User: How can a small helical protein hold on to a surface that mixes exposed nonpolar side chains with hydroxyls and charges? Burying the nonpolar groups pays, but polar ones lose their water and need new partners. The target is the FtsK domain of EccC5, an ESX-5 secretion system protein from Mycobacterium tuberculosis, and the design is a 94-residue minibinder.

Target: QPPWTVDTSGPGANVLILGAGGSGKTTALQTLICSAALTHTPQQVQFYCLAYSSTALTTVSRIPHVGEVAGPTDPYGVRRTVAELLALVRERKRSFLECGIASMEMFRRRKFGGEAGPVPDDGFGDVYLVIDNYRALAEENEVLIEQVNVIINQGPSFGVHVVVTADRESELRPPVRSGFGSRIELRLAAVEDAK

Starting binder: NLNMSFMDQVLEFVAEQQEATGGKMSRLQAIILYLVNAMRRQPNKRWRELGDQLAELIKQVLSGKITGEQWLEKAQKVVLENKEAINDDWEARN

Computed backbone of the complex, before any changes:
């Protein structure tokens, strides 16, 4: 691979959640966010949600780890969320170099684990941009989706991760798809093991 | 575990459940089991009681007593019925 190509298959990879309608994609997102909130502090893990599939994700908006839940009725909030996370990625590119931080593992040990050494004071831990779903956002926000794609490709090394839902993998163009190193394929629970 | 992101910890757990059950537990069910385990460790007893209710539903689906679709519907109903207590706890943690 070229040295500038991000390897998305390792720890901290972006996550693609796949499944037909009714398979539980939004439920999986709500479950993951709640799980993080019960196991991590708001400084360790933060979520920013773009809710284009339904309003169900607004149920997590009161969780202290959730910084924003925005959807098609709040286009300013959607743009602000993406711009702020892209800015964080860019800032961490600089600050990790200045602090001598080679990985998110080292970042977490210094910031939360008591290990000695400088660490960026940006107020964030691991940050998750949650998009339910990719196609609906891409169709409505063609310009913004290109900023999201930069976060997908550049963010994971700096603790800014993207979690998207989609019905089928083909809904993401191949260059975008290659930025997701982890995949969770869901099935309807009613059909479990029937096949 | 500061060596792994939250999401990596969940993905590892899901893979472990898939292997341990020979795929009988779905990935969604494994994700929800992760949450149930977190709930059952909370100091607030309402979380622990919710976790116990959801754990019982998981047992029913694994034994074949209910379908996975029935499980999802029942689990969503249990969470909805406890929505205000859950929101109150989140606000107290702020």
């Amino acid at each position: 691979q070229p040295p500038w190509t991000v390897d998305t298959s390792g720890p901290g990879a972006n996550v693609l959640i796949l499944g037909a309608g009714g398979s539980g994609k939004t439920t999986a997102l709500q479950t993951l966010i709640c799980s993080a909130a019960l196991t991590h502090t708001p400084q360790q893990v933060q979520f920013y949600c773009l809710a284009y599939s339904s309003t169900a994700l607004t149920t997590v908006s009161r969780i202290p780890h959730v910084g924003e839940v925005a959807g098609p009725t709040d286009p300013y909030g959607v743009r602000r969320t993406v711009a702020e996370l892209l800015a964080l990625v860019r800032e961490r590119k600089r600050s990790f170099l200045e602090c001598g931080i080679a990985s998110m593992e080292m970042f977490r040990r210094r910031k939360f684990g008591g290990e000695a050494g400088p660490v960026p004071d940006d107020g964030f831990g691991d940050v998750y941009l949650v998009i339910d779903n990719y196609r609906a956002l891409a169709e409505e926000n063609e310009v913004l989706i290109e900023q999201v794609n930069v976060i997908i490709n550049q963010g994971p090394s700096f603790g800014v991760h993207v979690v998207v839902t989609a019905d089928r993998e083909s809904e993401l163009r191949p260059p975008v798809r290659s930025g997701f190193g982890s995949r969770i394929e869901l099935r309807l629970a009613a059909v479990e093991d029937a096949k | 575990n500061l060596n792994m992101s939250f999401m990596d910890q969940v993905l590892e757990f899901v893979a472990e459940q898939q292997e341990a059950t020979g795929g009988k537990m779905s990935r969604l069910q494994a994700i929800i089991l992760y949450l149930v385990n977190a709930m059952r460790r909370q100091p607030n007893k309402r979380w622990r009681e919710l976790g116990d209710q959801l754990a019982e539903l998981i047992k029913q689906v694994l034994s074949g007593k209910i379908t996975g679709e029935q499980w999802l519907e029942k689990a969503q109903k249990v969470v909805l019925e406890n929505k205000e207590a859950i929101n109150d706890d989140w606000e107290a943690r702020n």

Expert: The structures are computed, and so is every verdict on whether binding rises, falls or holds; nothing is measured. Each round makes replacements in the parent, the best binder so far, and is compared with it.

User: What do L2->W, W47->G and N94->D do in the first round?

Expert: Computed binding goes down. In the binder's opening loop, W2 keeps leucine's contacts with target R108, R109 and F112 and adds Q44 and G113. However, G47 in helix 3 has no side chain to cover target L38, and D94 at the tail lets go of target P64. These losses may outweigh the larger ring, though no replacement is isolated.

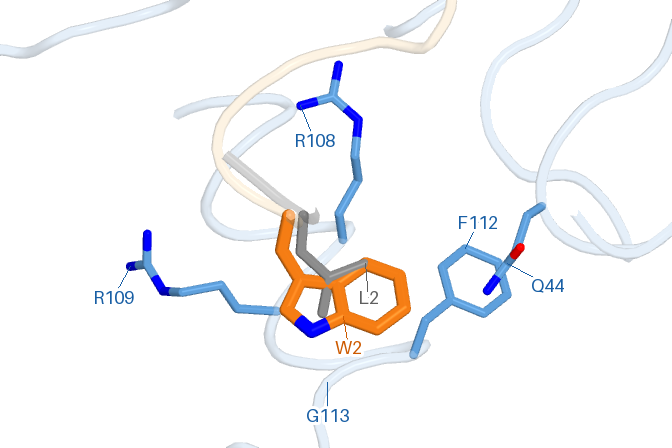
L2->W beside target Q44, R108, R109, F112 and G113, with the old side chain gray, the new one orange and target residues blue. In every panel, a dashed line is a polar contact in that particular model; the text goes by what most predictions agree on, which may be fewer bonds.

User: What about I31->Q, E69->V and R93->T?

Expert: Computed binding goes down sharply, and the binder cannot be placed reliably. In the parent, I31 of helix 2 nestles among target T31, L32 and I184, while in helix 4, E69 meets target A190 and R93 only grazes the surface. Putting an amide in that largely nonpolar site is a plausible cause, but there are no trustworthy new contacts to check.

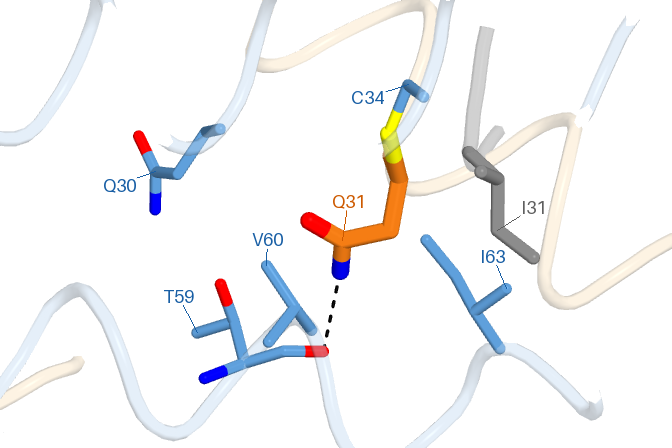
I31->Q with target Q30, C34, T59, V60 and I63, the old binder overlaid on the new pose.

User: And F6->Y, I32->T and T67->Y?

Expert: Computed binding goes up, making this the parent. In helix 1, Y6 keeps the ring against target L32, S35, A36 and H40 and adds hydrogen bonds to the L32 and A36 backbone. Binder T32 touches target T31 less than isoleucine does, and loop position 67 has no lasting contact either way. The hydrogen bonds are a tempting explanation, but the gain belongs to the set.

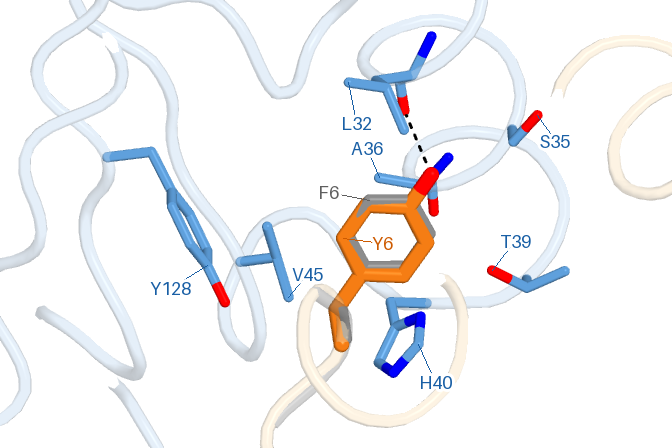
F6->Y among target L32, S35, A36 and H40.

User: What does N87->I do alone?

Expert: It sends computed binding down. In helix 4, I87 keeps asparagine's packing against target R62 and also lies against I63. Elsewhere, binder N3, W47 and W90 lose contacts with target R109, C34 and A37, respectively. Fitting the branched side chain may shift this parent unfavorably.

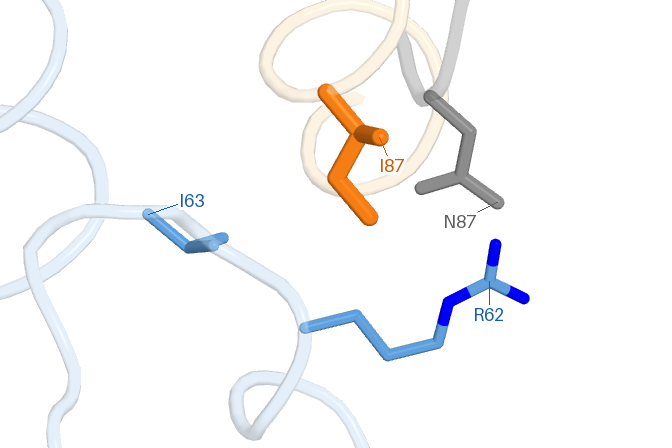
N87->I with target R62 and I63, the old binder overlaid on the new pose.

User: How does N3->L fare?

Expert: Computed binding goes down a long way. In the parent's opening loop, N3 hydrogen-bonds to target R109, whereas L3 lies against target V6 and I184 in a different binding pose. A greasy side chain here may favor a competing, poorer arrangement.

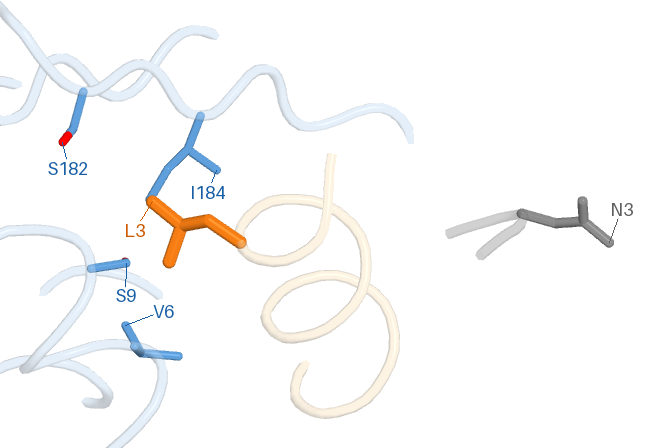
N3->L with target V6, S9, S182 and I184, the old binder overlaid on the new pose.

User: What happens with K83->I?

Expert: Computed binding goes up slightly, and the replacement is kept. Lysine at this helix 4 position has no stable partner, while isoleucine fits against target C34, T59 and I63. Binder L72, V79 and L80 also gain contacts with target G24, Q30 and T59, suggesting that a nonpolar anchor seats the whole helix. Some contacts go, including binder N3's hydrogen bond to target R109, so that bond appears dispensable.

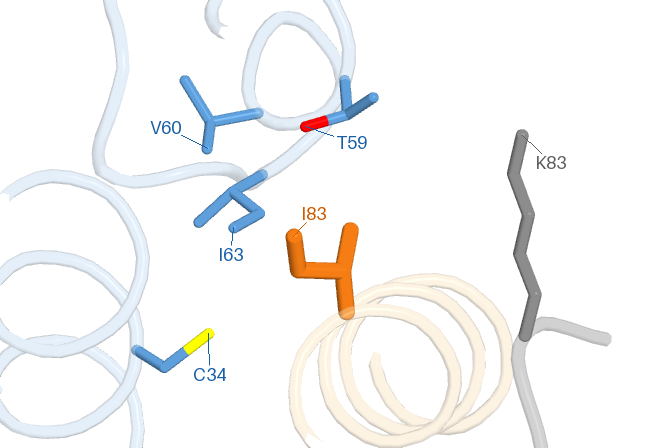
K83->I with target C34, T59, V60 and I63, the old binder overlaid on the new pose.

User: What if Y6->F removes the hydroxyl?

Expert: Computed binding holds steady, and the parent keeps Y6. Phenylalanine loses the hydrogen bonds to the target backbone but still sits against target L32, S35, A36, H40 and F47. The ring seems to do the work, perhaps because the hydroxyl's bonds only repay the cost of taking it out of water.

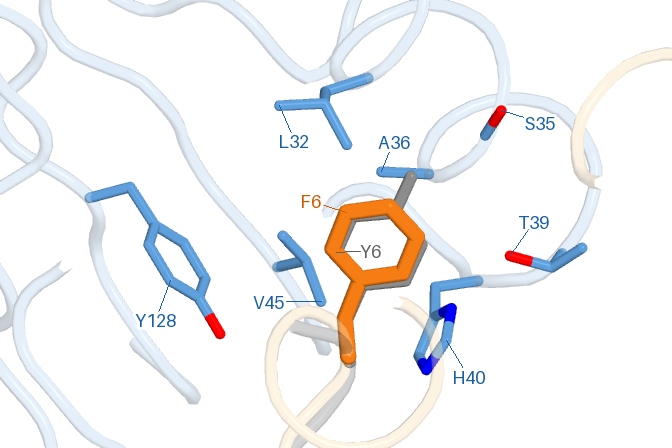
Y6->F among target L32, S35, A36 and H40.

User: And Y6->F together with N82->V and N87->I?

Expert: Computed binding goes up a little, and all three pass into the parent. F6 keeps the ring contacts, and V82 in helix 4 settles onto target C34, which asparagine only brushes. I87 trades a hydrogen bond to the target I63 backbone for nonpolar contact with that residue, and binder I83 extends to target Q30 and V60. Since N87->I alone hurts an earlier parent, its effect probably depends on neighbors such as V82 and I83.

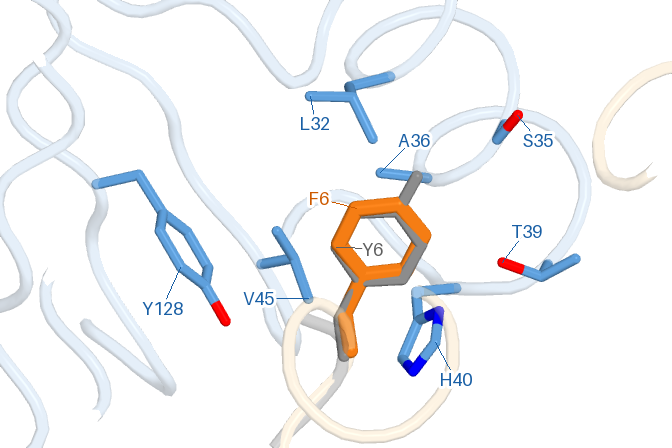
Y6->F with target L32, S35, A36, T39, H40, V45 and Y128.

User: What comes of N3->H, T32->Y and A38->L?

Expert: Computed binding is about the same, so the parent stays. Binder H3 hydrogen-bonds to target E105 and R109, which N3 now hardly reaches. In helix 2, Y32 covers target T27 and T31, and the new leucine spreads from target L38 to S35 and T39. Binder Q42 and Q76 lose their hydrogen bonds, however, so the extra bulk may just exchange some contacts for others.

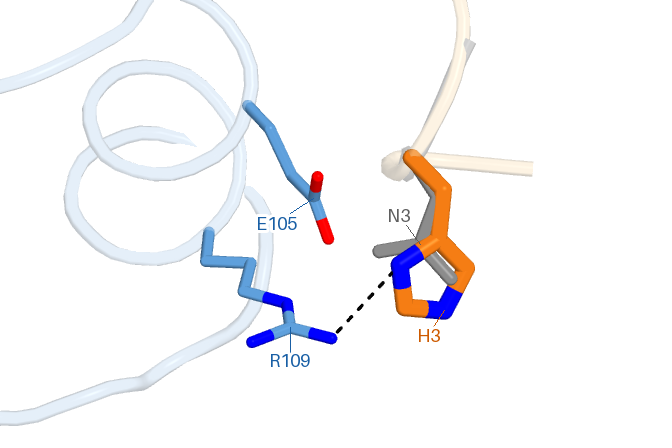
N3->H beside target E105 and R109.

User: How about R27->M, Y34->H and L80->T?

Expert: They leave computed binding level and are not kept. In helix 2, M27 retains arginine's contact with target I184 and adds W4 and E185, while H34 hydrogen-bonds to target S35 where tyrosine rests against it. T80 loses leucine's contact with target T59. The effects may each be small, or may cancel.

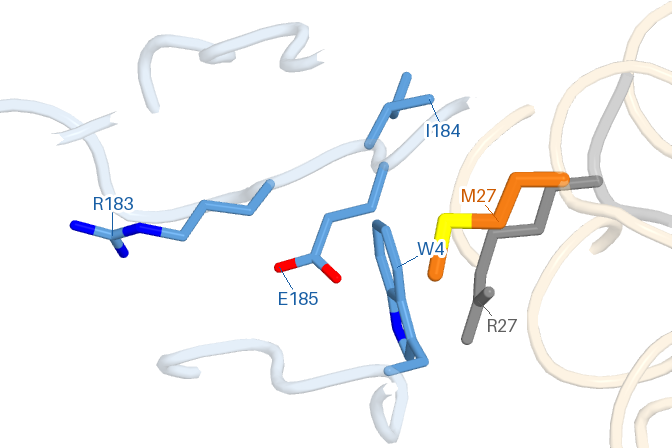
R27->M near target W4, R183, I184 and E185.

User: What do N3->G, Y34->F and Q76->E give?

Expert: No real change in computed binding, and no new parent. G3 bonds to target R108 through its backbone, which needs no side chain. F34 rests on target S35 as tyrosine does, and E76 in helix 4 preserves glutamine's hydrogen bond to target T27. Neither the asparagine side chain nor the tyrosine hydroxyl looks essential.

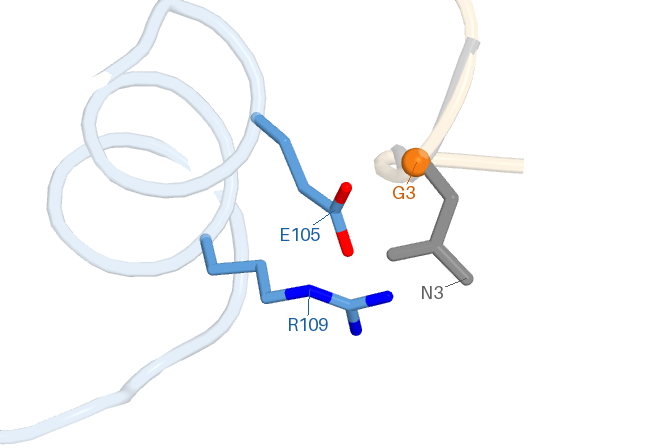
N3->G beside target E105 and R109.

User: And L72->H alone?

Expert: Computed binding stays put, as does the parent. Early in helix 4, leucine lies against target G24 and T27; histidine instead hydrogen-bonds to the target's loop backbone at G22 and S23. Binder Q76 loses its hold on target T27, which may offset the new bonds.

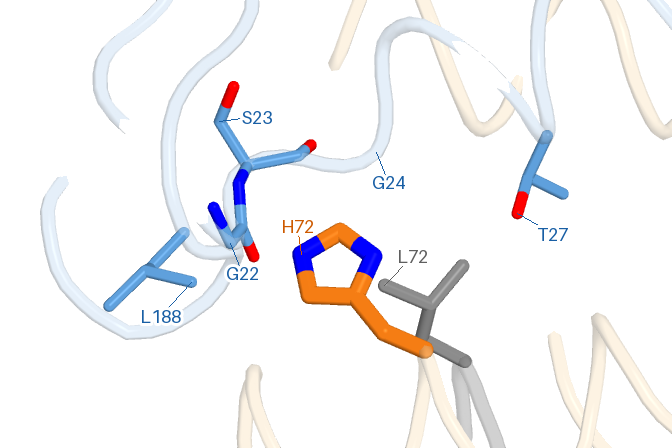
L72->H near target G22, S23, G24, T27 and L188.

User: What does N3->K do?

Expert: Computed binding is essentially unchanged, so N3 remains. Lysine lies along target E105 and makes a backbone hydrogen bond to target R108, where asparagine makes only glancing contact. With target arginines beside that glutamate, a positive charge may be repelled as much as attracted.

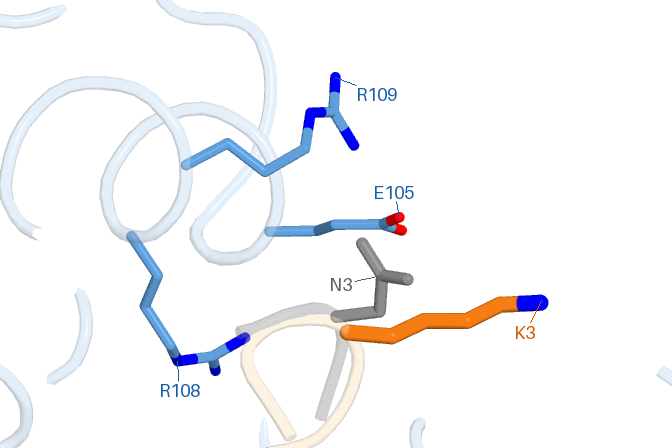
N3->K beside target E105, R108 and R109.

User: And Q76->E by itself?

Expert: Computed binding holds, and the parent keeps Q76. Both side chains touch target T27 and hydrogen-bond to it. They have similar reach and can each accept a bond from a hydroxyl, so the charge seems to add little.

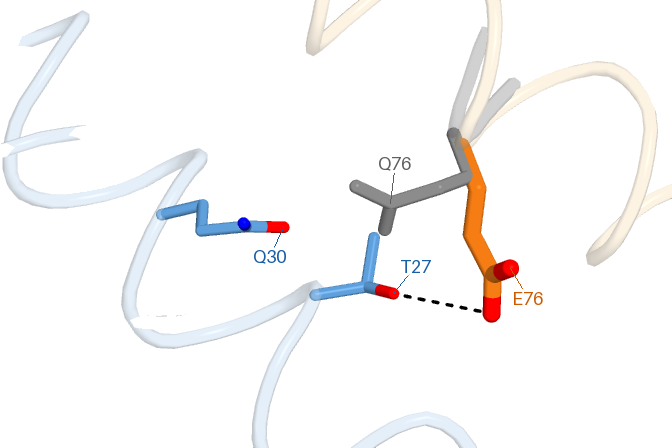
Q76->E beside target T27 and Q30.

User: What follows from L2->E, L72->T and E84->Y?

Expert: Computed binding scarcely moves, and none is carried forward. E2 gives up leucine's contacts with target R108, R109 and F112, but binder N3 steps in at R108 and R109, possibly compensating. T72 swaps leucine's packing for a hydrogen bond to the target G22 backbone. In helix 4, E84 only skims target R62, and tyrosine finds no lasting partner.

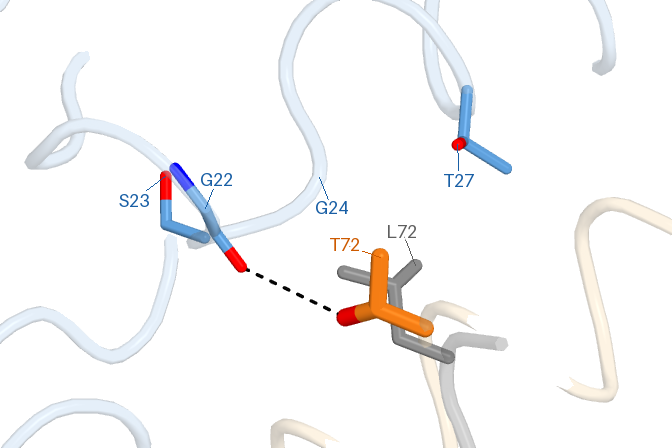
L72->T near target G22, S23, G24 and T27.

User: What about N3->G, M7->I and W90->Y?

Expert: Computed binding matches that of the parent, which stays. G3 remains peripheral. In helix 1, I7 reproduces methionine's contacts with target V15, L32 and Y128, including the backbone hydrogen bond. In helix 4, Y90 covers target P42 and P64 like tryptophan and adds H65. Both sites appear to accept a side chain of similar character.

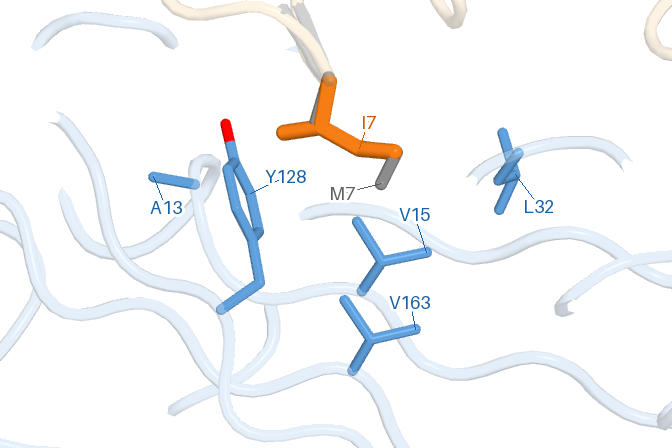
M7->I among target A13, V15, L32, Y128 and V163.

User: How does a round with L2->E, L72->H and V79->S turn out?

Expert: Computed binding goes down. E2 again leaves the patch around target F112, and H72 moves to target S23 and a hydrogen bond with E192. S79 loses valine's contact with target Q30, which binder I83 also releases. The first two replacements are tolerated in other rounds, so suspicion falls on the small polar serine, though the combination could be responsible.

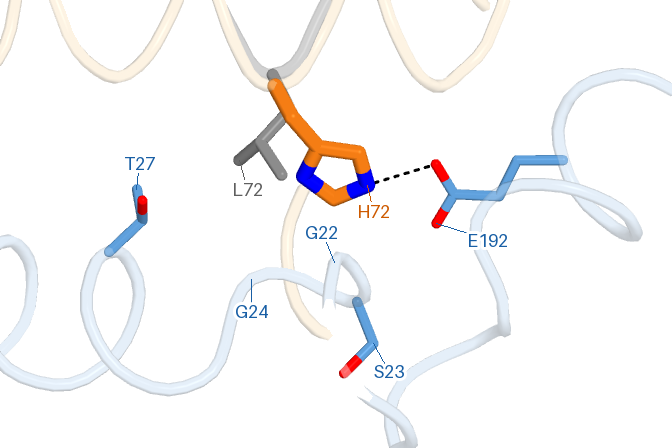
L72->H near target G22, S23, G24, T27 and E192.

User: And I31->Y, W47->M and I83->V?

Expert: Computed binding goes down slightly. Y31 keeps isoleucine's partners and hydrogen-bonds to the target A28 backbone, but binder V10, L11 and L28 lose contacts nearby, perhaps displaced by the ring. M47 still covers target L38, while the shorter V83 no longer reaches target Q30 or T59. Crowding at one site or underfilling at the other could explain the loss.

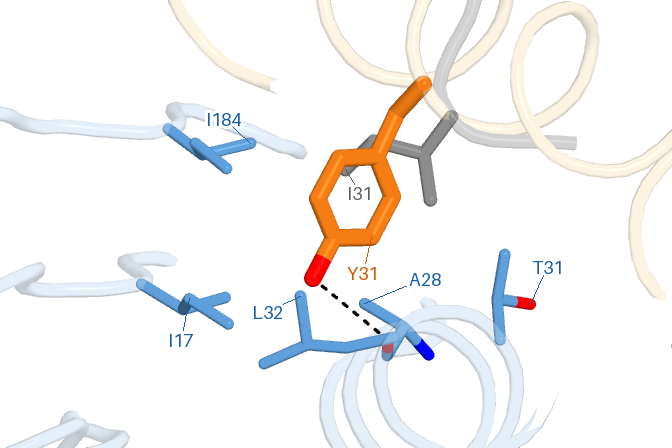
I31->Y among target I17, A28, T31, L32 and I184.

User: What does Q42->H do?

Expert: Computed binding is about even, and Q42 stays. From the loop after helix 2, glutamine hydrogen-bonds to the target L38 backbone, whereas histidine makes only faint contact. That bond may be worth little, or new contacts from binder R27 to target P3 and W4 may make up for it.

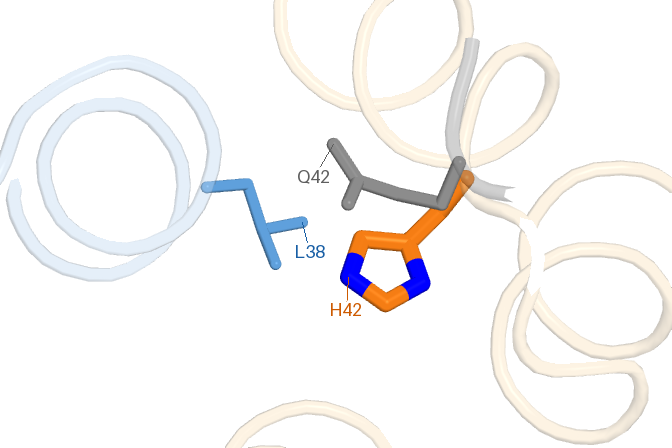
Q42->H beside target L38.

User: Which design is best overall?

Expert: The parent from round eight, with computed binding far above that of the start. It carries I32->T, T67->Y, N82->V, K83->I and N87->I, with F6 as in the starting binder.

Its sequence: NLNMSFMDQVLEFVAEQQEATGGKMSRLQAITLYLVNAMRRQPNKRWRELGDQLAELIKQVLSGKIYGEQWLEKAQKVVLEVIEAIIDDWEARN

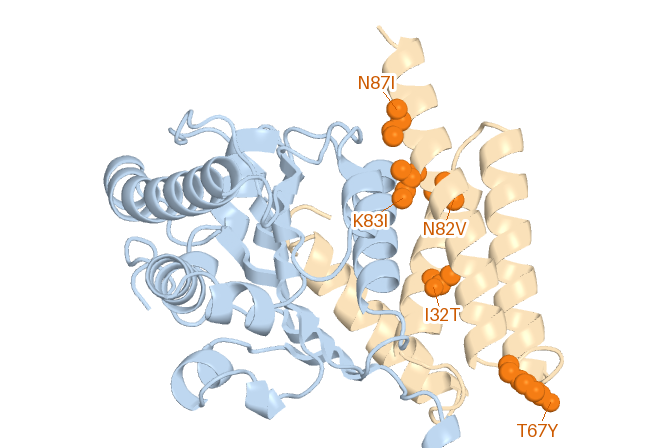
The whole final complex, with the target pale blue, the binder pale orange and side chains that differ from the start as orange spheres.

User: So what does this target want from a binder?

Expert: The predictions favor close nonpolar cover of the target helix running from T27 to T39 and the surfaces flanking it. On one side, that means an aromatic ring at binder position 6, methionine or isoleucine at 7, and isoleucine at 31, gathered around target L32. Binder L35 lies along the middle of that helix, and a sizeable nonpolar residue at 47 covers target L38.

On the other side, they favor an aliphatic face on helix 4. Binder I83 sits among target C34, T59 and I63, supported by V79, V82, I86 and, in that company, I87. An aromatic residue at 90 covers target P42 and P64, and binder E91 forms a salt bridge with target R62.

Hydrogen bonds from binder positions 3, 42, 72 and 76 can be exchanged with little change in computed binding. The predictions argue against leucine at 3 and against isoleucine at 87 without its nonpolar neighbors. Less certainly, because these come in combinations, they disfavor glutamine or tyrosine at 31, glycine at 47, serine at 79 and a shorter side chain at 83.